Interviewer: What surface does this nanobody cover on its target, an HPt domain-containing protein from Desulfovibrio?

Target: MVLNRHGAMQLLGLDADCYEELLNVMRGEVGEWLIFFQQADRCETEMLRARAHRLKSDAANIGAERVRHAARVLEQAIREKQQADEVEHFRRLLVQELRELERAIV

Starting nanobody: QVQLQESGGGLVQAGGSLRLSCAASGRTSDISAIGWFRQAPGKEREFVATVQGKTGSLVYADFVKGRFTLSRDNAKNMVYLQMNSLKPEDTAVYYCGALLIYREGGRRRWSMYWGQGTQVTVSS

Predicted structure:
């Protein structure tokens, strides 16, 4: 799901008001993640992996299941040393999912 | 910057009771929710009970079914989990966890903080 609200509230033990406050903070952070991953073509491979790893964790916590999955796939492709064109493909897919998430939390 | 320290775990027979304690220190005024989570071997961590920092509202996982009671002492920055009618299925490492929402450099941020965990083992 783009945003599994109920699942995230269950995972973190939050009521709706606290979860909405968290989402309001996340709106700003999604923009920062978009800027980074859109410009990652100049980024060292290990920095890209580390940022994908952190995004995977944050996305899991808020119920952003598609972003979590895309971040996990990108991280794994880098760890497995897949070819540059495949890593670039997964990076672009992650950017697409981040845009969908940004739309969903507006 | 929050530190969470659990205590009170141990071995107990089925039907018995334990009381877990979590001491919070650091930026405790930024805590938006705090409570207990557990992780059994081979399973993902799951929420048990939390208190919402602004309202004091309590949230319990469905499996608790009135067996556990969360309480808080704000003056001491302590959170307690009274566990009664314990079952072997409750065997897990119990973690204190806190969601912080705070400002850094003019921007709002969030973080999850976790304690080291305390083992609860319930024998049949």
């Amino acid at each position: 799901m783009v945003l599994n609200r109920h699942g995230a509230m269950q995972l973190l033990g939050l009521d709706a008001d606290c979860y909405e406050e968290l989402l309001n903070v996340m709106r700003g952070e999604v923009g920062e993640w978009l800027i980074f991953f859109q410009q990652a073509d100049r980024c060292e491979t290990e920095m890209l992996r580390a940022r994908a790893h952190r995004l995977k964790s944050d996305a899991a916590n808020i119920g952003a299941e598609r972003v979590r999955h895309a971040a996990r796939v990108l991280e794994q492709a880098i760890r497995e040393k897949q070819q540059a064109d495949e890593v670039e493909h997964f990076r672009r897919l992650l950017v697409q999912e981040l845009r969908e998430l940004e739309r969903a939390i507006v | 910057q929050v530190q969470l320290q659990e205590s009170g775990g141990g071995l107990v027979q089925a039907g018995g009771s334990l009381r877990l304690s979590c001491a919070a220190s650091g930026r405790t005024s930024d805590i938006s929710a705090i409570g207990w989570f557990r992780q059994a071997p081979g399973k993902e961590r799951e929420f048990v009970a939390t208190v919402q920092g602004k309202t004091g509202s309590l949230v319990y996982a469905d499996f608790v079914k009135g067996r556990f009671t969360l309480s808080r002492d704000n003056a001491k920055n302590m959170v307690y989990l009274q566990m009664n009618s314990l079952k072997p299925e409750d065997t897990a490492v119990y973690y204190c966890g806190a969601l912080l929402i705070y400002r850094e450099g003019g921007r709002r941020r969030w973080s999850m903080y976790w304690g080291q965990g305390t083992q609860v083992t319930v024998s049949s």

Designer: A mostly helical surface mixing hydrophobic and acidic residues, plus a loop at target Gly13, Leu14 and Asp15. Numbering is sequential along each chain. Every structure, gain, loss and tie here is computed, not measured.

Interviewer: In the binder, Lys54 grazes target Glu21, Ser57 grazes Asp15, and Thr55 has no steady partner. What's the verdict on Lys54Ala/Thr55Ile/Ser57Arg?

Designer: Neutral: predicted binding is about unchanged. Arg57 forms a salt bridge with target Asp15, perhaps offset by the cost of shedding water. The start remains our reference, the design we mutate until something beats it.

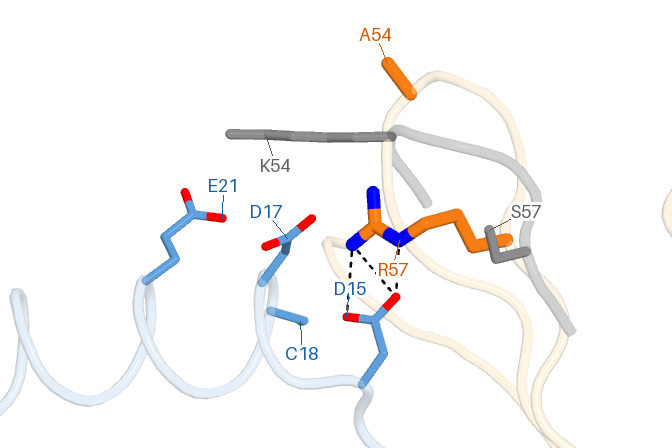
Ser57Arg and Lys54Ala near target Asp15 and Glu21, with old side chains gray, new ones orange and target residues blue. Only one of the repeated predictions is pictured each time, with dashes for its possible hydrogen bonds; the text follows the consensus of the predictions, so the two can differ.

Interviewer: Ala33 brushes target Leu14 and Cys18, Arg103 lacks steady contacts, and Arg109 pairs with Glu32. Tell me what Ala33Val/Arg103Tyr/Arg109Lys does to affinity.

Designer: Leaves it about level in the predictions. Val33 sits more snugly against both neighbours, possibly balancing the salt bridge lost at 109.

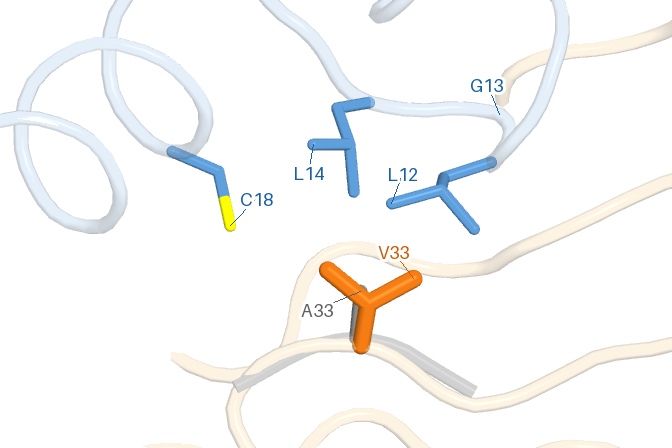
Ala33Val near target Leu14 and Cys18.

Interviewer: Gln52 hydrogen-bonds to the target loop's backbone, Leu99 touches Leu14, and Arg107 pairs with Glu32. How does Gln52Val/Leu99Phe/Arg107Ser affect the thermodynamic favourability of binding?

Designer: It's predicted to go down. Phe99 adds target Cys18 and Leu22, but lost hydrogen bonds and both lost Glu32 bridges probably outweigh that.

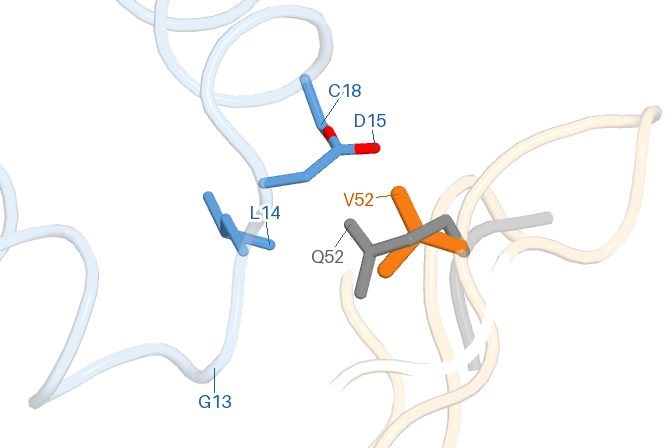
Gln52Val near target Gly13 and Asp15.

Interviewer: Val59 skims the target loop, Ile101 touches Glu21, and Arg109 bridges to Glu32. Is Val59Glu/Ile101Thr/Arg109Ser tighter or looser than the reference?

Designer: Looser, as modelled. Glu59 lies beside target Asp15, probably repelling it, and binder positions 108 and 109 lose their salt bridges.

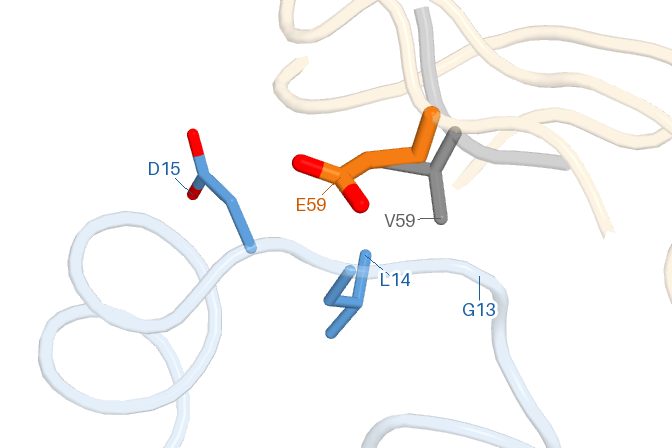
Val59Glu near target Asp15.

Interviewer: Thr50 hydrogen-bonds to target Gly13's backbone, with Val59 and Leu99 along the same loop. Your verdict on Thr50Leu/Val59Ile/Leu99Phe?

Designer: Very unfavourable, with much weaker predicted binding. No reliable bound structure emerges, though leucine's inability to make that hydrogen bond is a plausible cause.

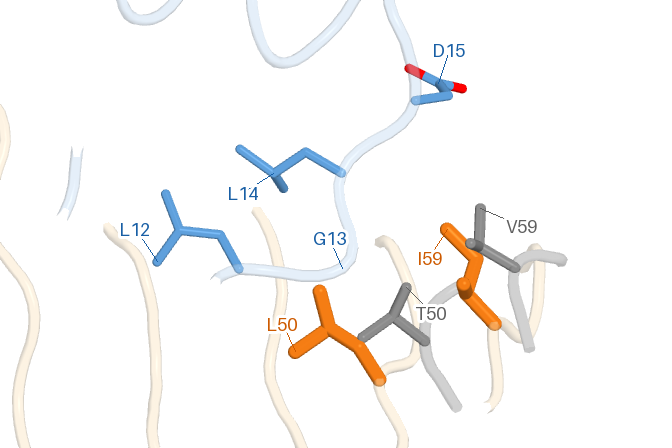
Thr50Leu and Val59Ile near target Gly13 and Asp15.

Interviewer: Thr50 holds target Gly13, while Arg108 and Arg109 pair with Glu21 and Glu32. What does Thr50Pro/Arg108His/Arg109Phe do to affinity?

Designer: Lowers it sharply, by prediction. This mutant's placement is uncertain; removing a hydroxyl and two positive charges may cost too much.

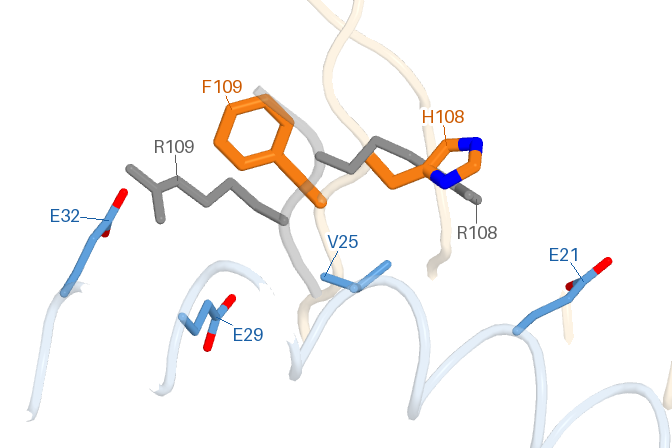
Arg108His and Arg109Phe near target Glu21 and Glu32.

Interviewer: How does favourability respond to Thr50Leu/Ile101Thr/Arg107Asn, replacing residues that meet target Gly13, Glu21 and Glu32 respectively?

Designer: Computed favourability plunges, with no dependable structure. Replacing Thr50 is the common thread and a suspect, although never isolated.

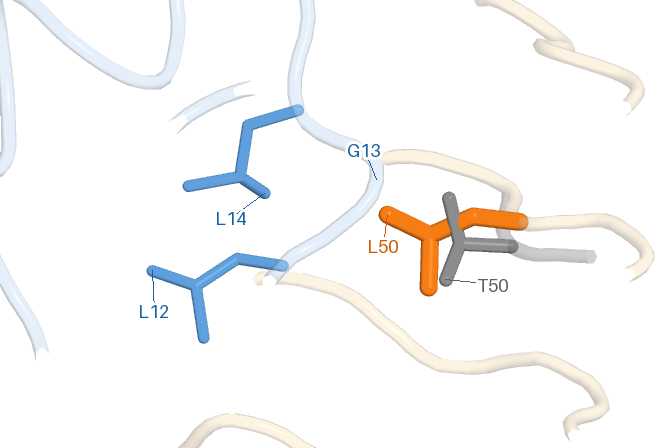
Thr50Leu near target Gly13.

Interviewer: Ser32 grazes target Cys18 and Glu21, Ala33 brushes Leu14 and Cys18, and Gln52 bonds to the loop backbone. Is Ser32Tyr/Ala33Val/Gln52Lys tighter or looser?

Designer: Tighter, as predicted by the modelling, so it becomes the reference. All three new residues press against target Cys18, with Tyr32 also on Glu21 and Val33 on Leu14. Fuller packing apparently outweighs Gln52's lost hydrogen bonds.

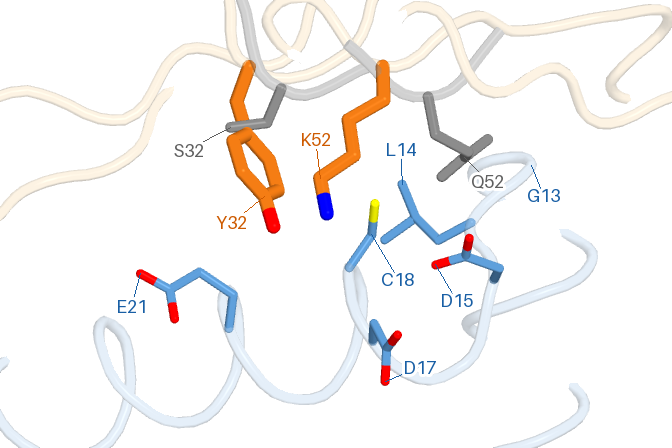
Gln52Lys and Ser32Tyr near target Asp15, Cys18 and Glu21.

Interviewer: Tyr32 and Val33 make those contacts, while Trp110 covers target Leu22, Val25, Met26, Asp58 and Asn61 and hydrogen-bonds to Glu29. What's the verdict on Tyr32Ser/Val33Thr/Trp110Phe?

Designer: Favourable: predicted binding improves, and this becomes the reference. Phe110 gives up target Met26 and Glu29 but reaches Ile62. Thr33 keeps Leu14, and Lys52 now pairs with Asp15, although Arg109 loses Glu32. The smaller ring may fit better, but the new salt bridge could also contribute.

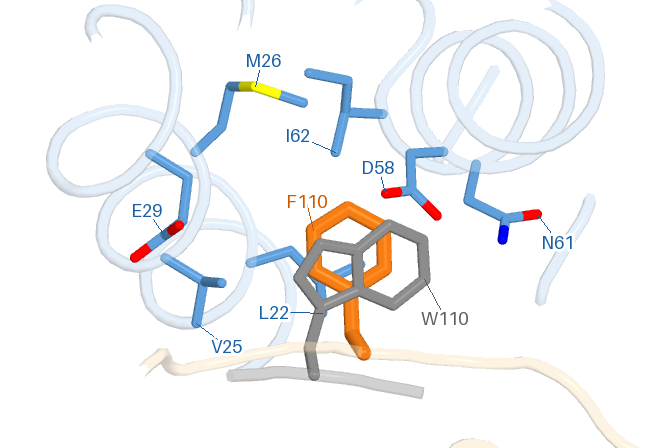
Trp110Phe near target Leu22, Val25 and Ile62.

Interviewer: Phe110 occupies that helical patch, Ser32 grazes target Cys18 and Glu21, and Arg107 now rests on Glu29 and Glu32. Tell me what Ser32Glu/Arg107Lys/Phe110Trp does to affinity.

Designer: Lowers it greatly, as computed. Despite new salt bridges to target Glu32, binder Leu99 and Ile101 lose Leu22. Tryptophan may displace them, and the added glutamate may be repelled by target Glu21.

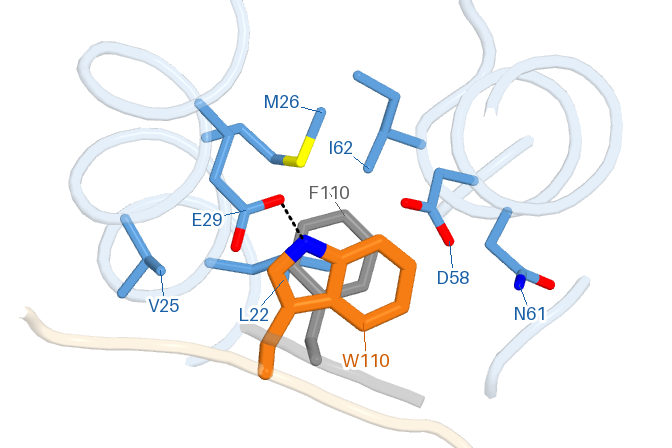
Phe110Trp near target Leu22 and Glu29.

Interviewer: Lys52 pairs with target Asp15, Val59 skims Gly13, and Phe110 reaches Ile62. How is favourability affected by Lys52Thr/Val59Phe/Phe110Tyr?

Designer: It's expected to go down. Tyr110 hydrogen-bonds to target Asp58 and Asn61, seemingly too little to repay losing the Ile62 contact and the Asp15 bridge.

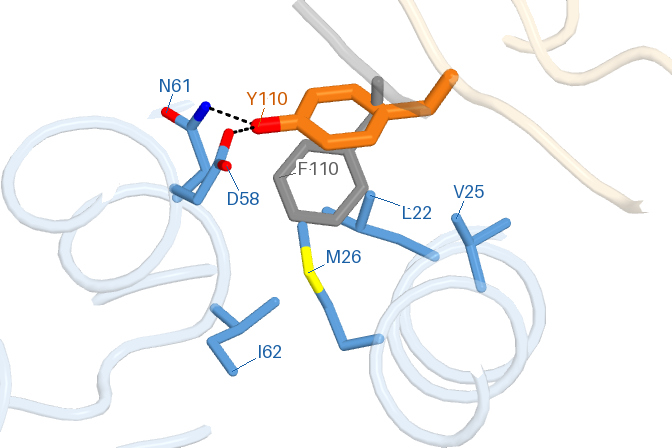
Phe110Tyr near target Asp58, Asn61 and Ile62.

Interviewer: Ile101 touches target Glu21 and Leu22, Arg107 rests on Glu29 and Glu32, and Arg108 pairs with Glu21. Is Ile101Asn/Arg107Trp/Arg108Thr tighter or looser?

Designer: Far looser, by prediction. Trp107 adds target Trp33, but Asn101 disengages, and the Glu21 bridge and Leu14 packing disappear, probably the greater losses.

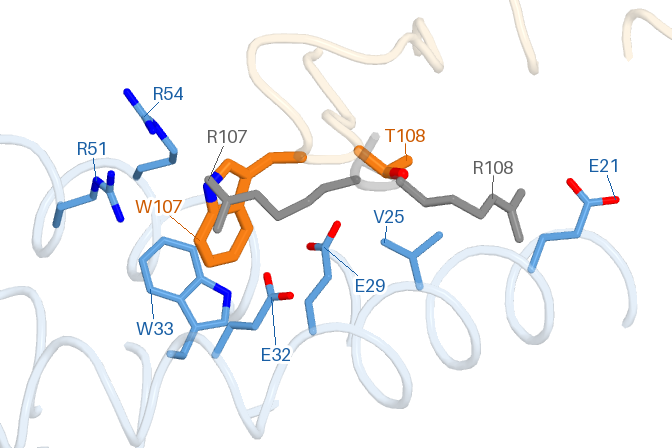
Arg107Trp and Arg108Thr near target Glu21, Glu29 and Trp33.

Interviewer: Met112 touches target Leu12, Phe110 the helical patch, and Arg107 the neighbouring glutamates. Your verdict on Arg107Lys/Phe110Trp/Met112Lys?

Designer: Unfavourable, with far weaker modelled binding. The lysines bond to target Glu32 and Asn61, but Trp110 misses Val25 and Ile62. Placing a charge against Leu12 may also hurt.

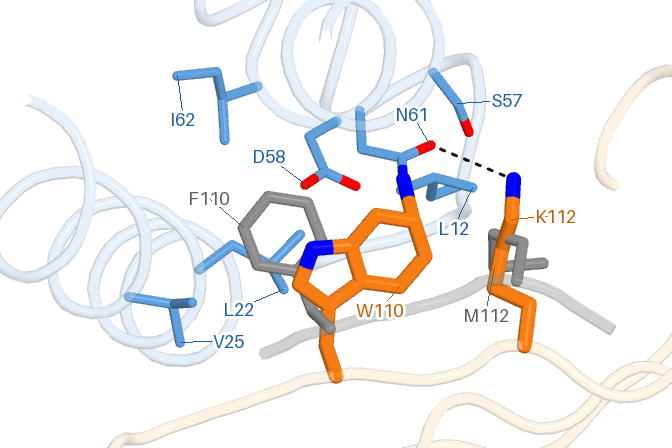
Phe110Trp and Met112Lys near target Leu12, Leu22 and Asn61.

Interviewer: With Lys52 on target Asp15, Phe110 on the helical patch and Met112 on Leu12, what does Lys52Asn/Phe110Met/Met112Phe do to affinity?

Designer: Leaves predicted affinity about unchanged, so the reference stays. Asn52 hydrogen-bonds to Asp15, while Met110 and Phe112 keep their predecessors' partners, suggesting other hydrophobic shapes can serve.

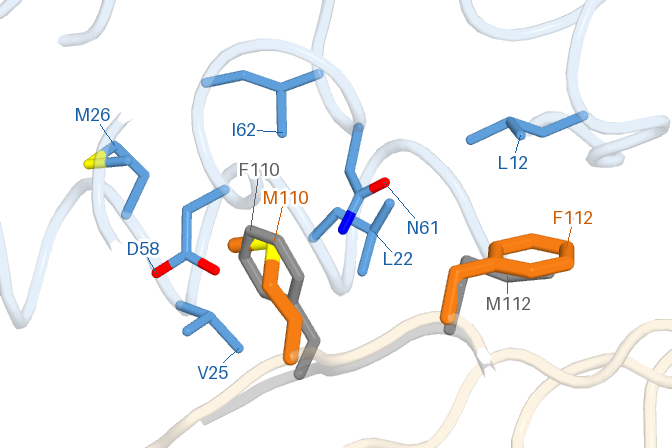
Phe110Met and Met112Phe near target Leu12, Leu22 and Ile62.

Interviewer: Ser32 grazes target Glu21, Leu99 spans Leu14 and Leu22, and Phe110 covers the helical patch. How does Ser32Arg/Leu99Phe/Phe110His affect favourability?

Designer: It falls steeply in the predictions. Arg32 pairs with Glu21 and Phe99 keeps both leucines, but His110 trades target Val25 and Ile62 for hydrogen bonds to Glu29 and Asn61, probably a poor exchange.

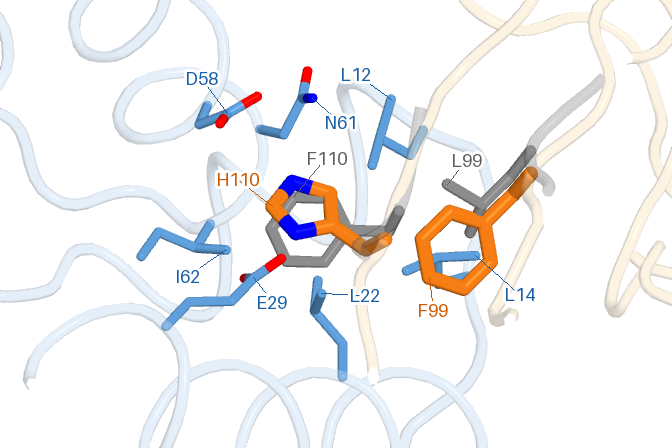
Phe110His and Leu99Phe near target Leu14, Leu22 and Glu29.

Interviewer: Arg109 sits near the like-charged target Arg54, Phe110 on the helical patch, and Met112 on Leu12. Is Arg109Val/Phe110Leu/Met112Phe tighter or looser?

Designer: Much looser, as computed. No trustworthy structure is available to explain why, but hydrophobicity alone seems insufficient.

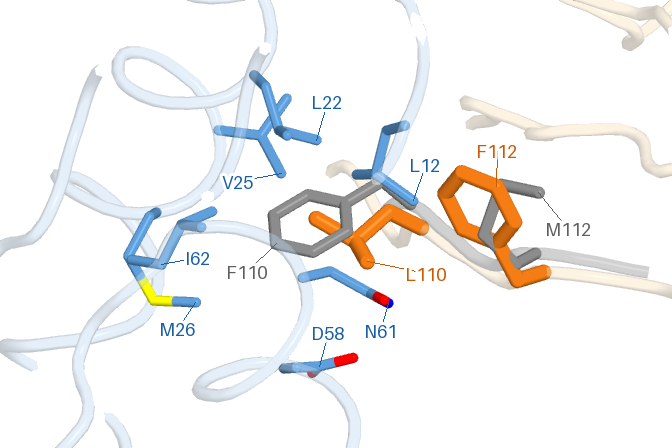
Phe110Leu and Met112Phe near target Leu12 and Leu22.

Interviewer: Ser32 skims target Cys18 and Glu21, Val59 skims Gly13, and Arg108 pairs with Glu21. What's the verdict on Ser32Tyr/Val59Leu/Arg108Met?

Designer: Strongly unfavourable for predicted binding. Tyr32 and Leu59 pack more closely, but Met108 cannot form a salt bridge, and Lys52 abandons target Asp15 for Glu21. The disrupted charge pairing probably dominates.

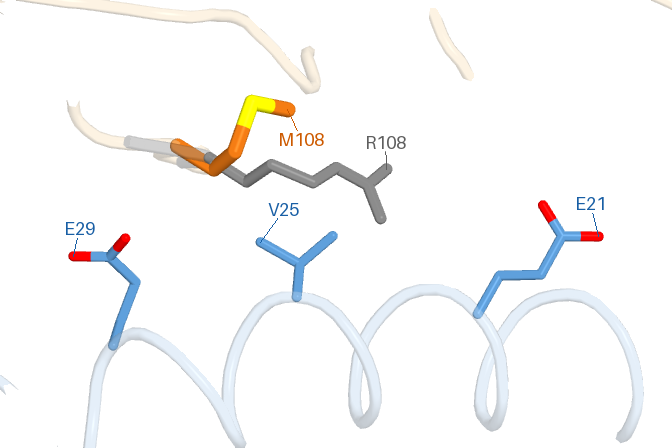
Arg108Met near target Glu21 and Val25.

Interviewer: Thr33 touches target Leu14, Arg107 meets Glu29 and Glu32, and Arg108 holds Glu21 and Val25. Tell me what Thr33Val/Arg107Asn/Arg108Trp does to affinity.

Designer: Lowers it greatly, as modelled. Trp108 keeps Val25 but loses the Glu21 bridge, and Leu99 leaves Leu14. Arg109's new bridges to Glu29 and Glu32 apparently cannot compensate.

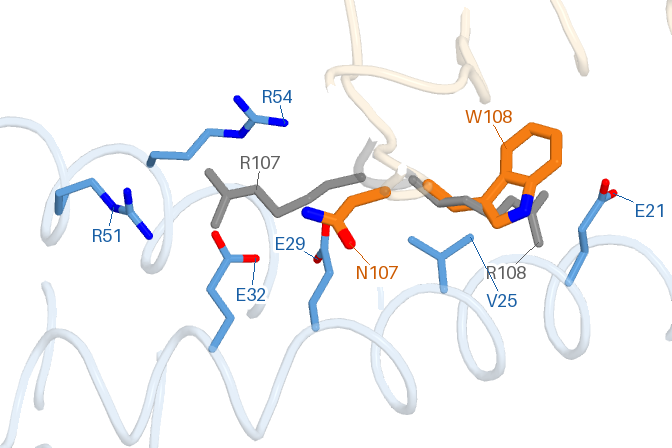
Arg107Asn and Arg108Trp near target Glu21, Val25 and Glu32.

Interviewer: Ser32 grazes target Cys18 and Glu21, Thr50 bonds to Gly13, and Phe110 covers the helical patch. How is favourability affected by Ser32Trp/Thr50His/Phe110Asn?

Designer: It's predicted to drop sharply. Trp32 packs closer and His50 preserves the hydrogen bond, but Asn110 retains only target Leu22 and Asn61, and Leu14 packing goes. Lost hydrophobic contact is the likely cause.

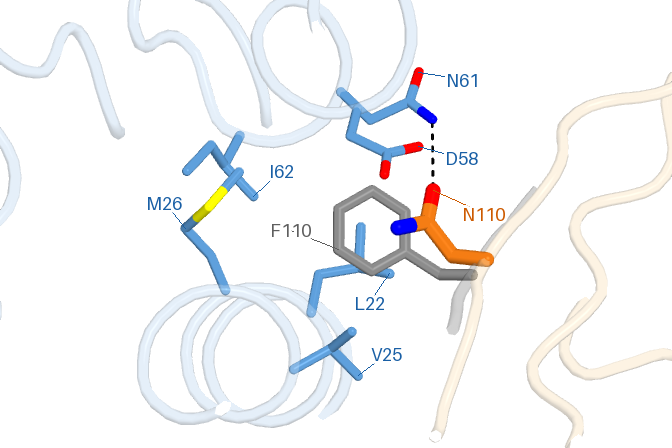
Phe110Asn near target Leu22, Asn61 and Ile62.

Interviewer: Which design comes out best?

Designer: The one carrying Ala33Thr/Gln52Lys/Trp110Phe relative to the start, with far better predicted binding and a confidently modelled interface.

Final nanobody: QVQLQESGGGLVQAGGSLRLSCAASGRTSDISTIGWFRQAPGKEREFVATVKGKTGSLVYADFVKGRFTLSRDNAKNMVYLQMNSLKPEDTAVYYCGALLIYREGGRRRFSMYWGQGTQVTVSS

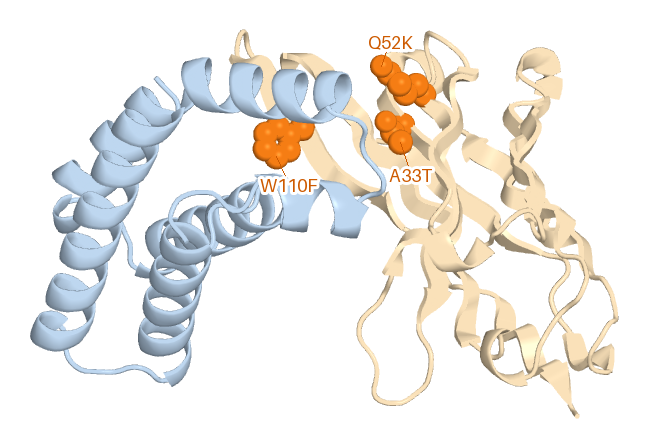
The final complex, with the target pale blue, the binder pale orange and side chains differing from the start as orange spheres.

Interviewer: What does this target want from a binder?

Designer: The predictions favour a well-fitted nonpolar side chain at binder position 110, phenylalanine or perhaps methionine, reaching target Leu22, Val25 and Ile62. Around it, binder Thr33, Leu99 and Ile101 cover target Leu14 and Leu22, Phe37 and Met112 cover Leu12, and Phe47 meets Gln10 and Gly13.

They also favour specific polar partners: binder Thr50 for target Gly13's backbone, Lys52 or a hydrogen-bond donor for Asp15, and Arg108 for Glu21. They disfavour polar or larger residues at 110, acids beside the target's acids, and replacing Thr50 or Arg108. Extra salt bridges to target Glu29 or Glu32 do not rescue lost packing. Since the mutations come in groups, each single-position preference remains an inference.